A nanobody against a Mycoplasma DUF2714 domain-containing protein

The starting design was a nanobody (VHH) of 112 residues, set against a DUF2714 domain-containing protein from an unclassified Mycoplasma. All structures and binding effects described here were predicted by computation, not measured in a laboratory. Residues are numbered sequentially along each chain, not by an antibody scheme.

Target sequence: MASKVTAHCAKCNINYTYLFGESDQLILFNIFLDEYKKSQIELFDKEKFINYFKPIFLENIQEFKEFSEEKQLELLNDNYAKILNFFFPEEIELIKKNIVMNHNIEVFPIINTNLTETERSIISVPIMKIKFLTGEEYVRQYSNNVAYVQFTPDQQFLTCPVHLDLTAQFISEEKV

Starting design: EVQLVESGGGLVQAGGSLRLSCVASGIDIEDHAMAWYRQPPGNERDWVATIKDFNRRYADSVKGRFTVSRDNAKNTLYLQMNSLEPEDTATYYCWDNKNEIWGQGTLVTVSS

Computed backbone of the complex, before any changes:
């Protein structure tokens, strides 16, 4: 479950929302990596993806069973396209040439610091962590000019996107 | 029909600059993970740079010298190459990860 944090910056007089953790929007990608790891099948190959996931969808998704074969294939193709669009090409290459041991994909709040103070906002991005059999780790990092949201040690304040300082006072946390 | 067409390659002396373009047609590339690859003569294709949303990623060999960008109004991907070295000599390809489509390539030759 993801955590939605609300905080108020007295300097801005604005409430900000920060999203952390396991988002429903990332479930597909976490399941894909689970199945990639378990199956030892090259699931980045379209034909292999479709052949592997079709029976899984038939067994676990009631609505999928009721669709025509043409509609079923359309949905499998759509999911495959989402997989390819989520992973960066160089990440796919890295995953293919290594053995995945563990993974975790969660949302984390960041700020694009290239934008002016009035244009900045909290952006939720997926952070992917993969541990390989070699013991090496890969962490998806976002490029230059990004500030990762921070907390004070007592967790009473978070980074305000306008000030880039710990001035947003924690109000509440809600599981979503 | 979906197509990616590269242009901007040519002969340039070491230390020079080139800007490559990749024009997409038949698809809107705004949301796509797009990449540049290069194939040096007699070698395999190597990843050069990736762009998705605001994120830009680079191979270590080109960091600080190359910049990938996108103009959504023109549906065009760019690769600005500065401080070129003879080792950058290759055919450069545009790649759309979502549709698994390559362009036809544009040759860059860097002379010493």
């Amino acid at each position: 479950m993801a955590s939605k944090v609300t905080a108020h910056c007295a300097k801005c007089n604005i409430n900000y929302t920060y999203l952390f953790g396991e988002s429903d929007q990332l479930i597909l990608f976490n399941i894909f990596l689970d199945e990639y790891k378990k199956s030892q099948i090259e699931l980045f190959d379209k034909e292999k993806f479709i052949n592997y996931f079709k029976p899984i969808f038939l067994e676990n998704i009631q609505e999928f069973k009721e669709f025509s074969e043409e509609k079923q294939l359309e949905l499998l193709n759509d999911n495959y396209a989402k997989i390819l669009n989520f992973f960066f090409p160089e990440e796919i290459e890295l995953i293919k040439k290594n053995i995945v041991m563990n993974h975790n994909i969660e949302v984390f709040p960041i700020i694009n610091t290239n934008l002016t103070e009035t244009e900045r906002s909290i952006i939720s991005v997926p952070i992917m962590k993969i541990k390989f059999l070699t013991g090496e780790e890969y962490v998806r990092q976002y490029s230059n000019n990004v500030a990762y949201v921070q907390f004070t040690p007592d967790q009473q304040f978070l980074t305000c996107p306008v000030h880039l300082d710990l001035t947003a006072q924690f109000i509440s946390e809600e599981k979503v | 029909e979906v197509q990616l067409v590269e242009s901007g390659g040519g002969l340039v002396q070491a230390g020079g600059s080139l800007r490559l373009s990749c024009v997409a047609s038949g698809i809107d590339i705004e949301d796509h993970a797009m990449a540049w690859y290069r194939q040096p003569p007699g070698n395999e294709r190597d990843w050069v740079a990736t762009i998705k949303d605001f994120n830009r990623r680079y191979a270590d060999s080109v960091k600080g010298r190359f910049t990938v960008s996108r103009d959504n109004a023109k549906n065009t991907l760019y690769l600005q190459m500065n401080s070129l070295e003879p080792e950058d000599t290759a055919t450069y390809y545009c790649w759309d990860n979502k549709n698994e489509i390559w362009g036809q390539g544009t040759l860059v030759t860097v002379s010493s």

The nanobody sat across the target loop F86–F88 and its flanking helices. From CDR1, the backbones of D31 and A33 hydrogen-bonded to target N85. In CDR2, T50, K52, N55 and R57 gathered around target F88, while F54 lay against target I110, V125, Y142 and V146. Target E90 took hydrogen bonds from binder W47 and T50 and formed a salt bridge with binder R57. Binder A35, Y37 and W95 rested on target P89. In CDR3, N97 bonded to the target backbone at L84 and F87, and K98 and E100 lay along the target helix bearing Y80, A81, L84 and N85. Each round began from the best design so far, called the parent.

1. The complex bearing N55S, in CDR2, was predicted to be tighter than that of the starting design. The asparagine had rested on target F88 and Y142 and bonded to the backbone of target S143, whereas serine only grazed the two rings. Elsewhere, binder K52 reached target F86, and binder R57 gained a salt bridge to target E91 while nearing the like-charged target R140. The smaller residue may have let its neighbours settle better, since its own contacts did not explain the gain. This variant became the parent.

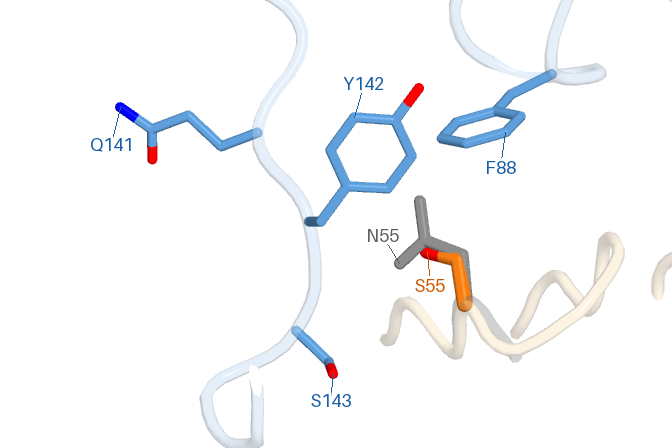
N55S beside target F88, Q141, Y142 and S143, with the old side chain in gray, the new one in orange and target residues in blue. Only one of the repeated predictions is pictured each time, with dashes for its possible hydrogen bonds; only those that persist from model to model count as bonds in the text.

2. D28L/F54L left the predicted hold on the target far looser than the parent's. Binder D28 had made no lasting contact, but F54 had covered the largely hydrophobic patch of target I110, V125, Y142 and V146. The variant could not be placed reliably. Loss of the ring was the likelier cause, although this round did not separate the replacements.

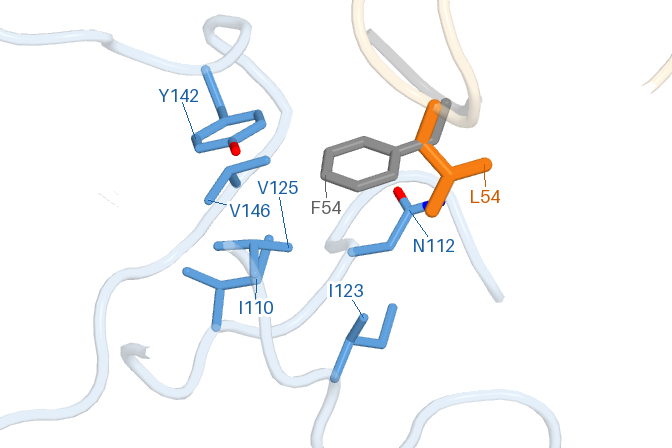
F54L overlaid on the parent's pose, near target I110, V125, Y142 and V146.

3. The T50P variant was compared with the parent, and its modelled binding was judged far worse. Threonine had touched target F88 and P89 while hydrogen-bonding to target E90. Proline has no hydroxyl and constrains the backbone, and either property might explain why no dependable pose emerged.

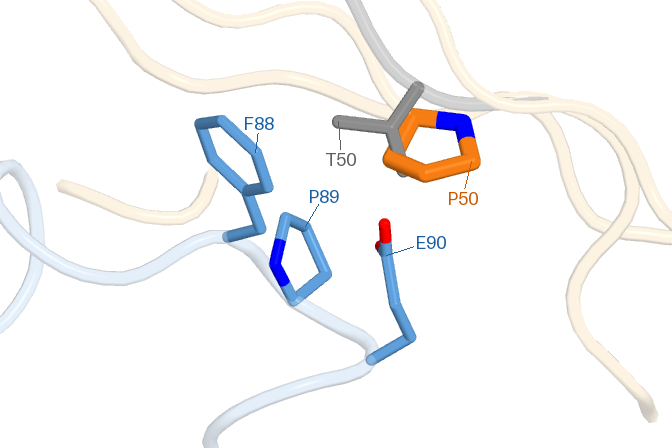
T50P overlaid on the parent's pose, with target F88, P89 and E90.

4. The modelled interface after A33I/R57N was plausibly more stable. Isoleucine kept alanine's backbone bond to target N85 and added packing against target N85, F86 and F88. Asparagine exchanged arginine's contacts, including salt bridges to target E90 and E91, for a hydrogen bond to E90, and removed a positive charge from beside target R140. Among other shifts, binder F54 reached target N112, while binder A35 left target P89 and binder Y37 lost its bond to target E93. Fuller packing or relief of repulsion could have helped, and both replacements were carried forward.

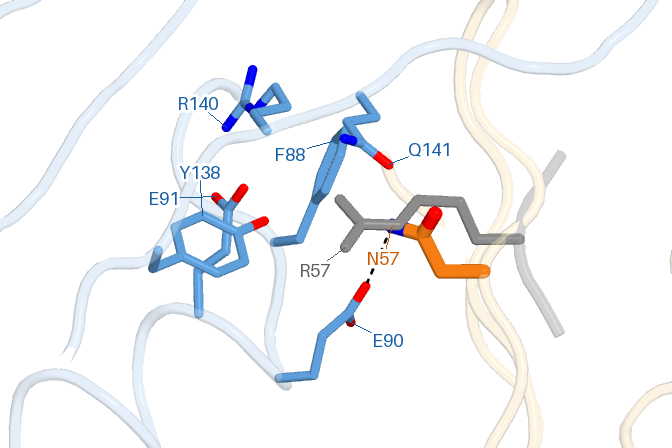
R57N among target F88, E90, E91, Y138 and R140.

5. With F54M, computed binding came out far weaker than for the parent. The phenylalanine had by now lain against target I110, N112, I123, Y142 and V146, with a backbone-to-backbone hydrogen bond to target N144. Methionine yielded no trustworthy pose, suggesting that a flexible hydrophobic chain could not stand in for the flat ring in this parent.

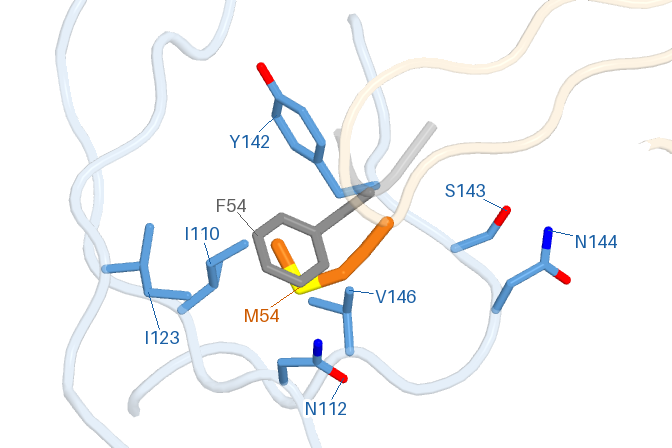
F54M with target I110, N112, I123, Y142, N144 and V146.

6. It seemed from the prediction that the T50L/R56N variant bound far less strongly than the parent. Binder T50 had fitted against target F88, P89 and E90, and binder R56 against target N144. The variant found no clear placement. Leucine added bulk and removed the hydroxyl that bonded to target E90, a plausible cost, although losing the arginine may also have mattered.

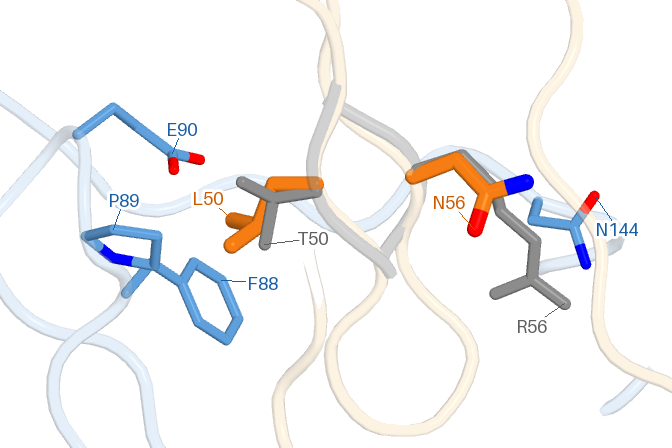
T50L/R56N overlaid on the parent's pose, with target F88, P89, E90 and N144.

7. The complex bearing F54V/S55D was expected to be far looser than the parent's. Its geometry remained uncertain. Valine was probably too short to span the patch that binder F54 had covered, and aspartate brought a charge where binder S55 had rested on the ring of target F88. Either could have been responsible.

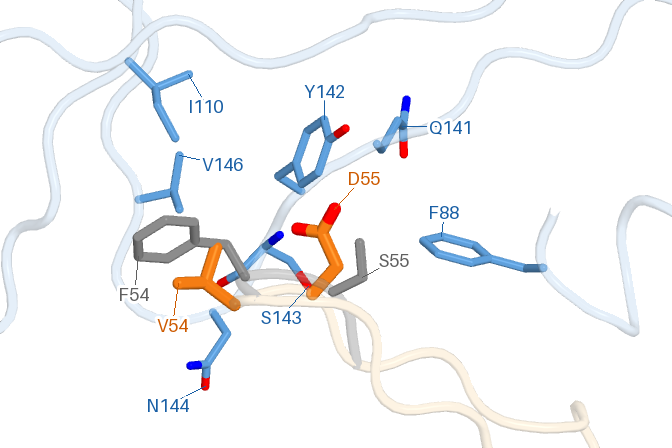
F54V/S55D overlaid on the parent's pose, near target F88, I110, Y142 and V146.

8. I33E left the computed hold on the target much looser. Isoleucine had nestled against target N85, F86 and F88, and the glutamate variant had no reliable pose. A carboxylate is costly to remove from water, and these aromatic neighbours probably offered it little in return.

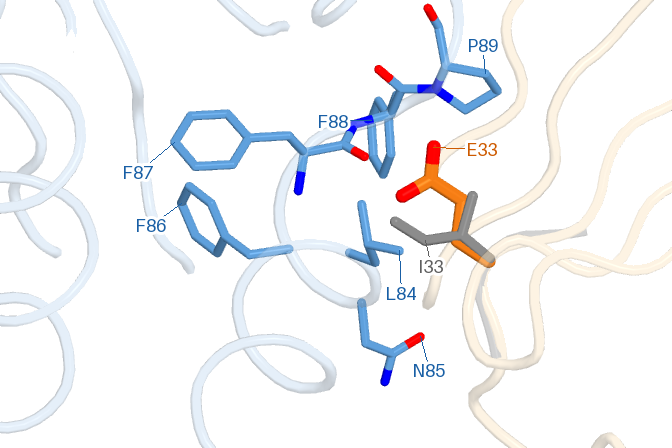
I33E overlaid on the parent's pose, along target L84 to P89.

9. The F54L variant was set against the parent, and its predicted binding was judged far worse. Leucine kept no persistent contact with the target, giving up the whole patch that phenylalanine had occupied, and binder T50 lost its packing against target E90. In this parent, hydrophobic character alone apparently could not keep position 54 seated.

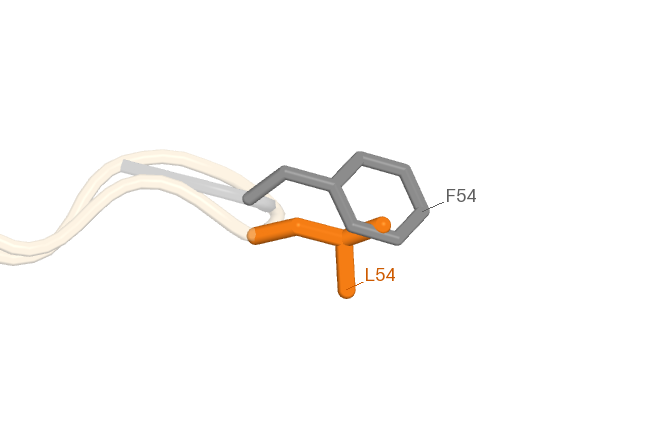
F54L with the parent overlaid on the variant's pose and no target residue near enough to draw.

10. The modelled interface after D31T/I33L was plausibly much less stable. Both original residues had bonded through their backbones to target N85, and I33 had also leaned on target F86 and F88. The variant could not be positioned with confidence. Leucine branches farther from the backbone than isoleucine and may have fitted poorly, but D31T might equally have disturbed CDR1.

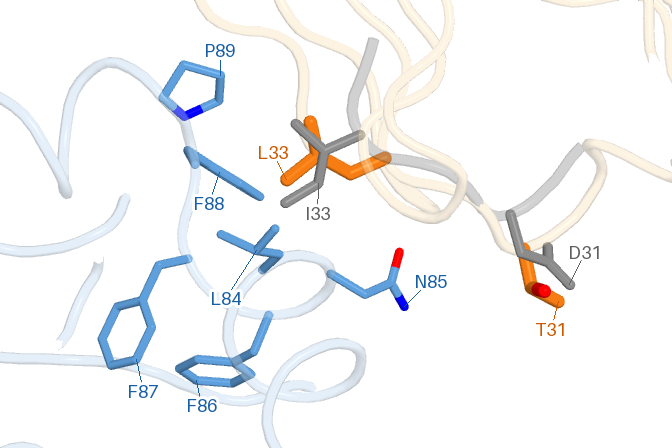
D31T/I33L beside target L84 to P89.

11. With T50H/K52W/K98H, predicted binding came out far weaker than for the parent. The original residues had engaged target A81, N85 and F88 to E90. The variant lay in a different pose, with binder H50 on target I99 and L133, binder W52 on target Q40, and binder H98 on target K38. The bulky rings perhaps no longer fitted around target F88, though no single replacement could be blamed.

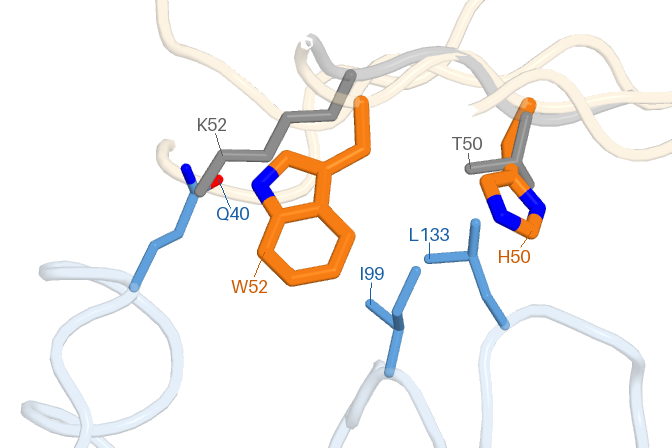
T50H/K52W with target Q40, I99 and L133, the parent overlaid on the variant's pose.

12. The I33A/K98Y variant seemed, as modelled, to bind much less strongly than the parent. Alanine retained the backbone bond to target N85 but lost the packing on target N85, F86 and F88. Tyrosine lay on target A81 and N85, as lysine had. Renewed contacts of binder A35 with target P89 and binder Y37 with target E93 did not compensate. The lost packing pointed to position 33, without clearing K98Y.

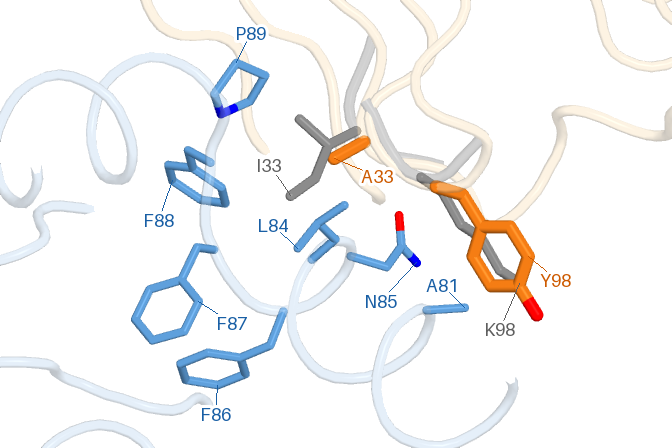
I33A/K98Y with target A81, N85, F86 and F88.

13. The complex bearing I33V/F54Y/S55N was predicted to be tighter than the parent's. Valine preserved isoleucine's contacts except that with target F86. Tyrosine stayed on target I110, N112 and I123 but left Y142, N144 and V146. The restored binder N55 touched target Y142 as well as F88 and bonded to the backbone of target Q141. Binder T50 left target P89, and binder K52 and E100 lost their bonds to target N85 and Y80, respectively. Positions 54 and 55 may have shared the surface more favourably, but no replacement was isolated. All three passed into the new parent.

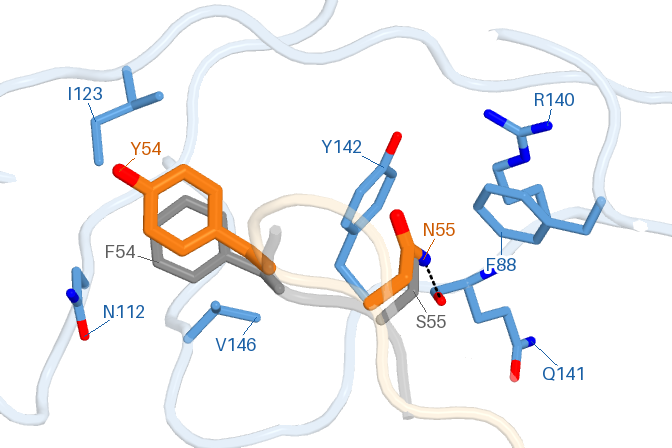
F54Y/S55N with target F88, N112, I123, Q141 and Y142.

14. H32T/K98N/E100W left the expected hold on the target far looser. Binder H32 had only brushed target N85, whereas K98 had lain along target A81 and N85, and E100 against target L84. No convincing pose was found. Shortening one CDR3 side chain and enlarging another may have spoiled the fit to that helix, though an effect of H32T could not be excluded.

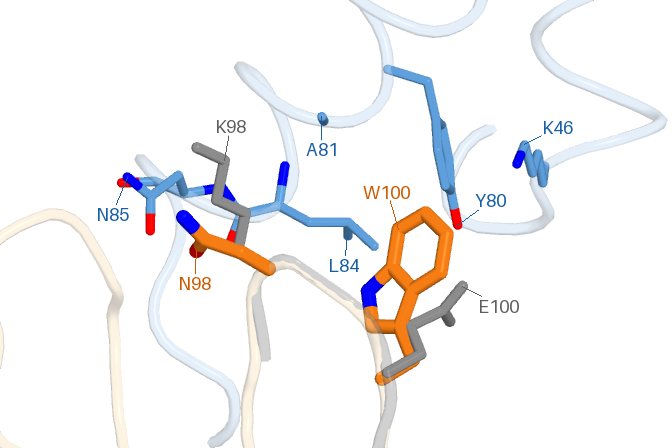
K98N/E100W overlaid on the parent's pose, near target Y80, A81, L84 and N85.

15. The Y54L variant was compared with the parent, and its computed binding was judged about equivalent. Leucine gave up target I110 and I123 but kept N112, reached V146 and bonded through its backbone to target S143. Binder E100 also regained its hydrogen bond and packing with target Y80. The contrast with round 9 suggested that tolerance of leucine depended on the rest of the binder, which now carried V33 and N55. The parent kept Y54.

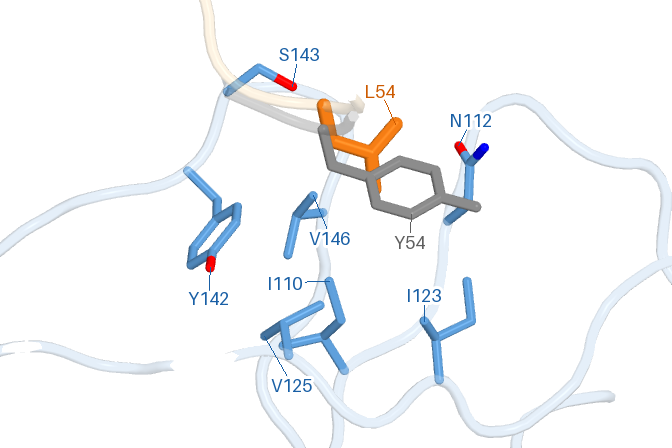
Y54L with target I110, N112, I123, S143 and V146.

16. The predicted interface after T50D/N55G/E100D was plausibly far less stable. No firm pose emerged, so the cause could only be inferred. Aspartate at 50 put a negative charge where threonine had bonded to target E90. Glycine removed the side chain that had met target F88 and Y142, and E100D shortened the one that had reached target L84.

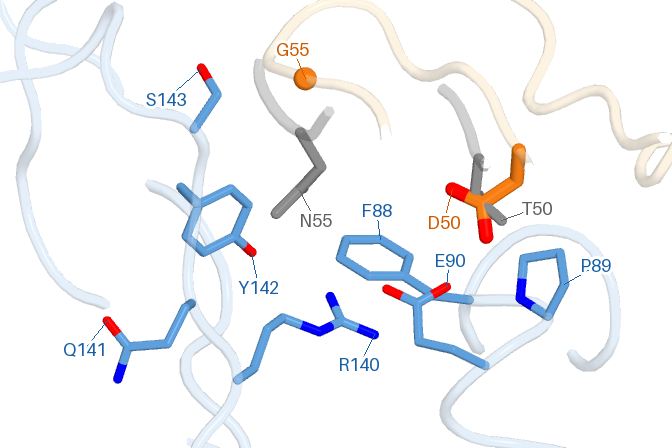
T50D/N55G overlaid on the parent's pose, near target F88, E90, Q141 and Y142.

17. With Y54I/R56T, modelled binding came out much weaker than for the parent. Binder Y54 had rested on target I110, N112 and I123, and binder R56 on target N144, but neither successor held a lasting contact. Binder K98 also lost target A81. The shorter, β-branched residues may have lacked reach or reshaped CDR2, and their separate effects were unknown.

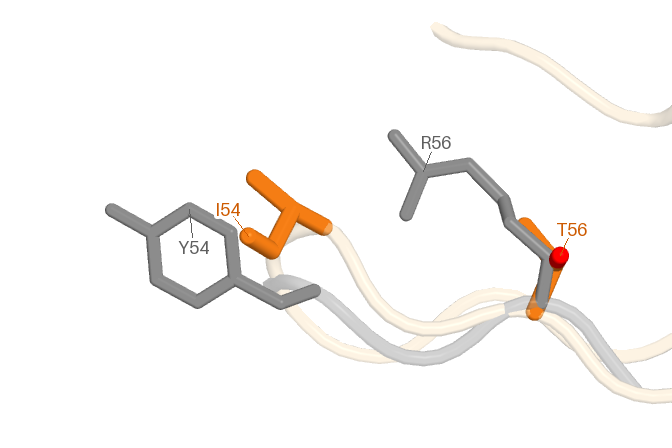
Y54I/R56T with the parent overlaid on the variant's pose and no target residue near enough to draw.

The best design overall was that of round 13, which differed from the start by A33V/F54Y/R57N, position 55 having returned to asparagine. Its predicted binding was far better than that of the starting design, and its interface was modelled with confidence.

Final design: EVQLVESGGGLVQAGGSLRLSCVASGIDIEDHVMAWYRQPPGNERDWVATIKDYNRNYADSVKGRFTVSRDNAKNTLYLQMNSLEPEDTATYYCWDNKNEIWGQGTLVTVSS

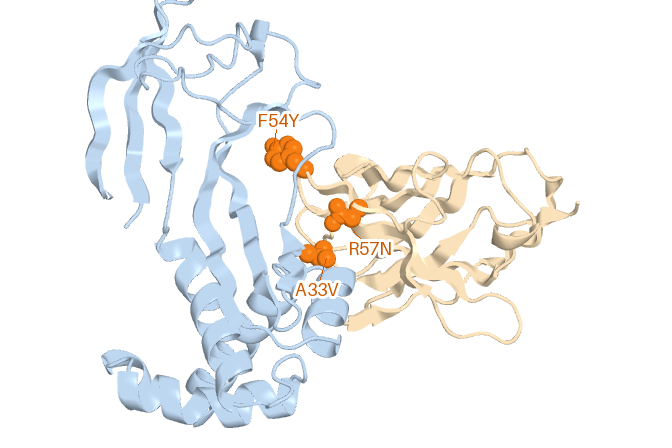
The whole final complex, with the target in pale blue, the binder in pale orange and the side chains that differ from the start as orange spheres.

The predictions favoured a binder that surrounded target F88, through positions 33, 50, 52 and 55, while hydrogen-bonding to target N85 and E90 on either side. At binder position 33, the improved designs carried a β-branched hydrophobic residue, isoleucine or valine. Glutamate was strongly disfavoured there, and leucine or a return to alanine fared badly alongside other replacements. Target E90 was served by the neutral donors W47, T50 and N57 of the binder, with no need for a salt bridge. Every variant lacking binder T50 fared far worse, although only proline was tested alone.

At binder position 54, an aromatic ring was the most dependable partner for target I110, N112 and I123. Leucine was tolerated in only one setting, and variants with methionine, valine or isoleucine did poorly. Binder position 55 suited a small, neutral polar residue, serine or asparagine according to context. The favoured design also kept binder D31 bonded through its backbone to target N85, R56 against target N144, N97 bonded to the target backbone, and the long K98 and E100 side chains along the target helix, though none of these was replaced alone. Above all, the predictions argued against acidic residues around target F88 and E90, against added bulk at binder position 50, and against treating hydrophobic side chains as interchangeable.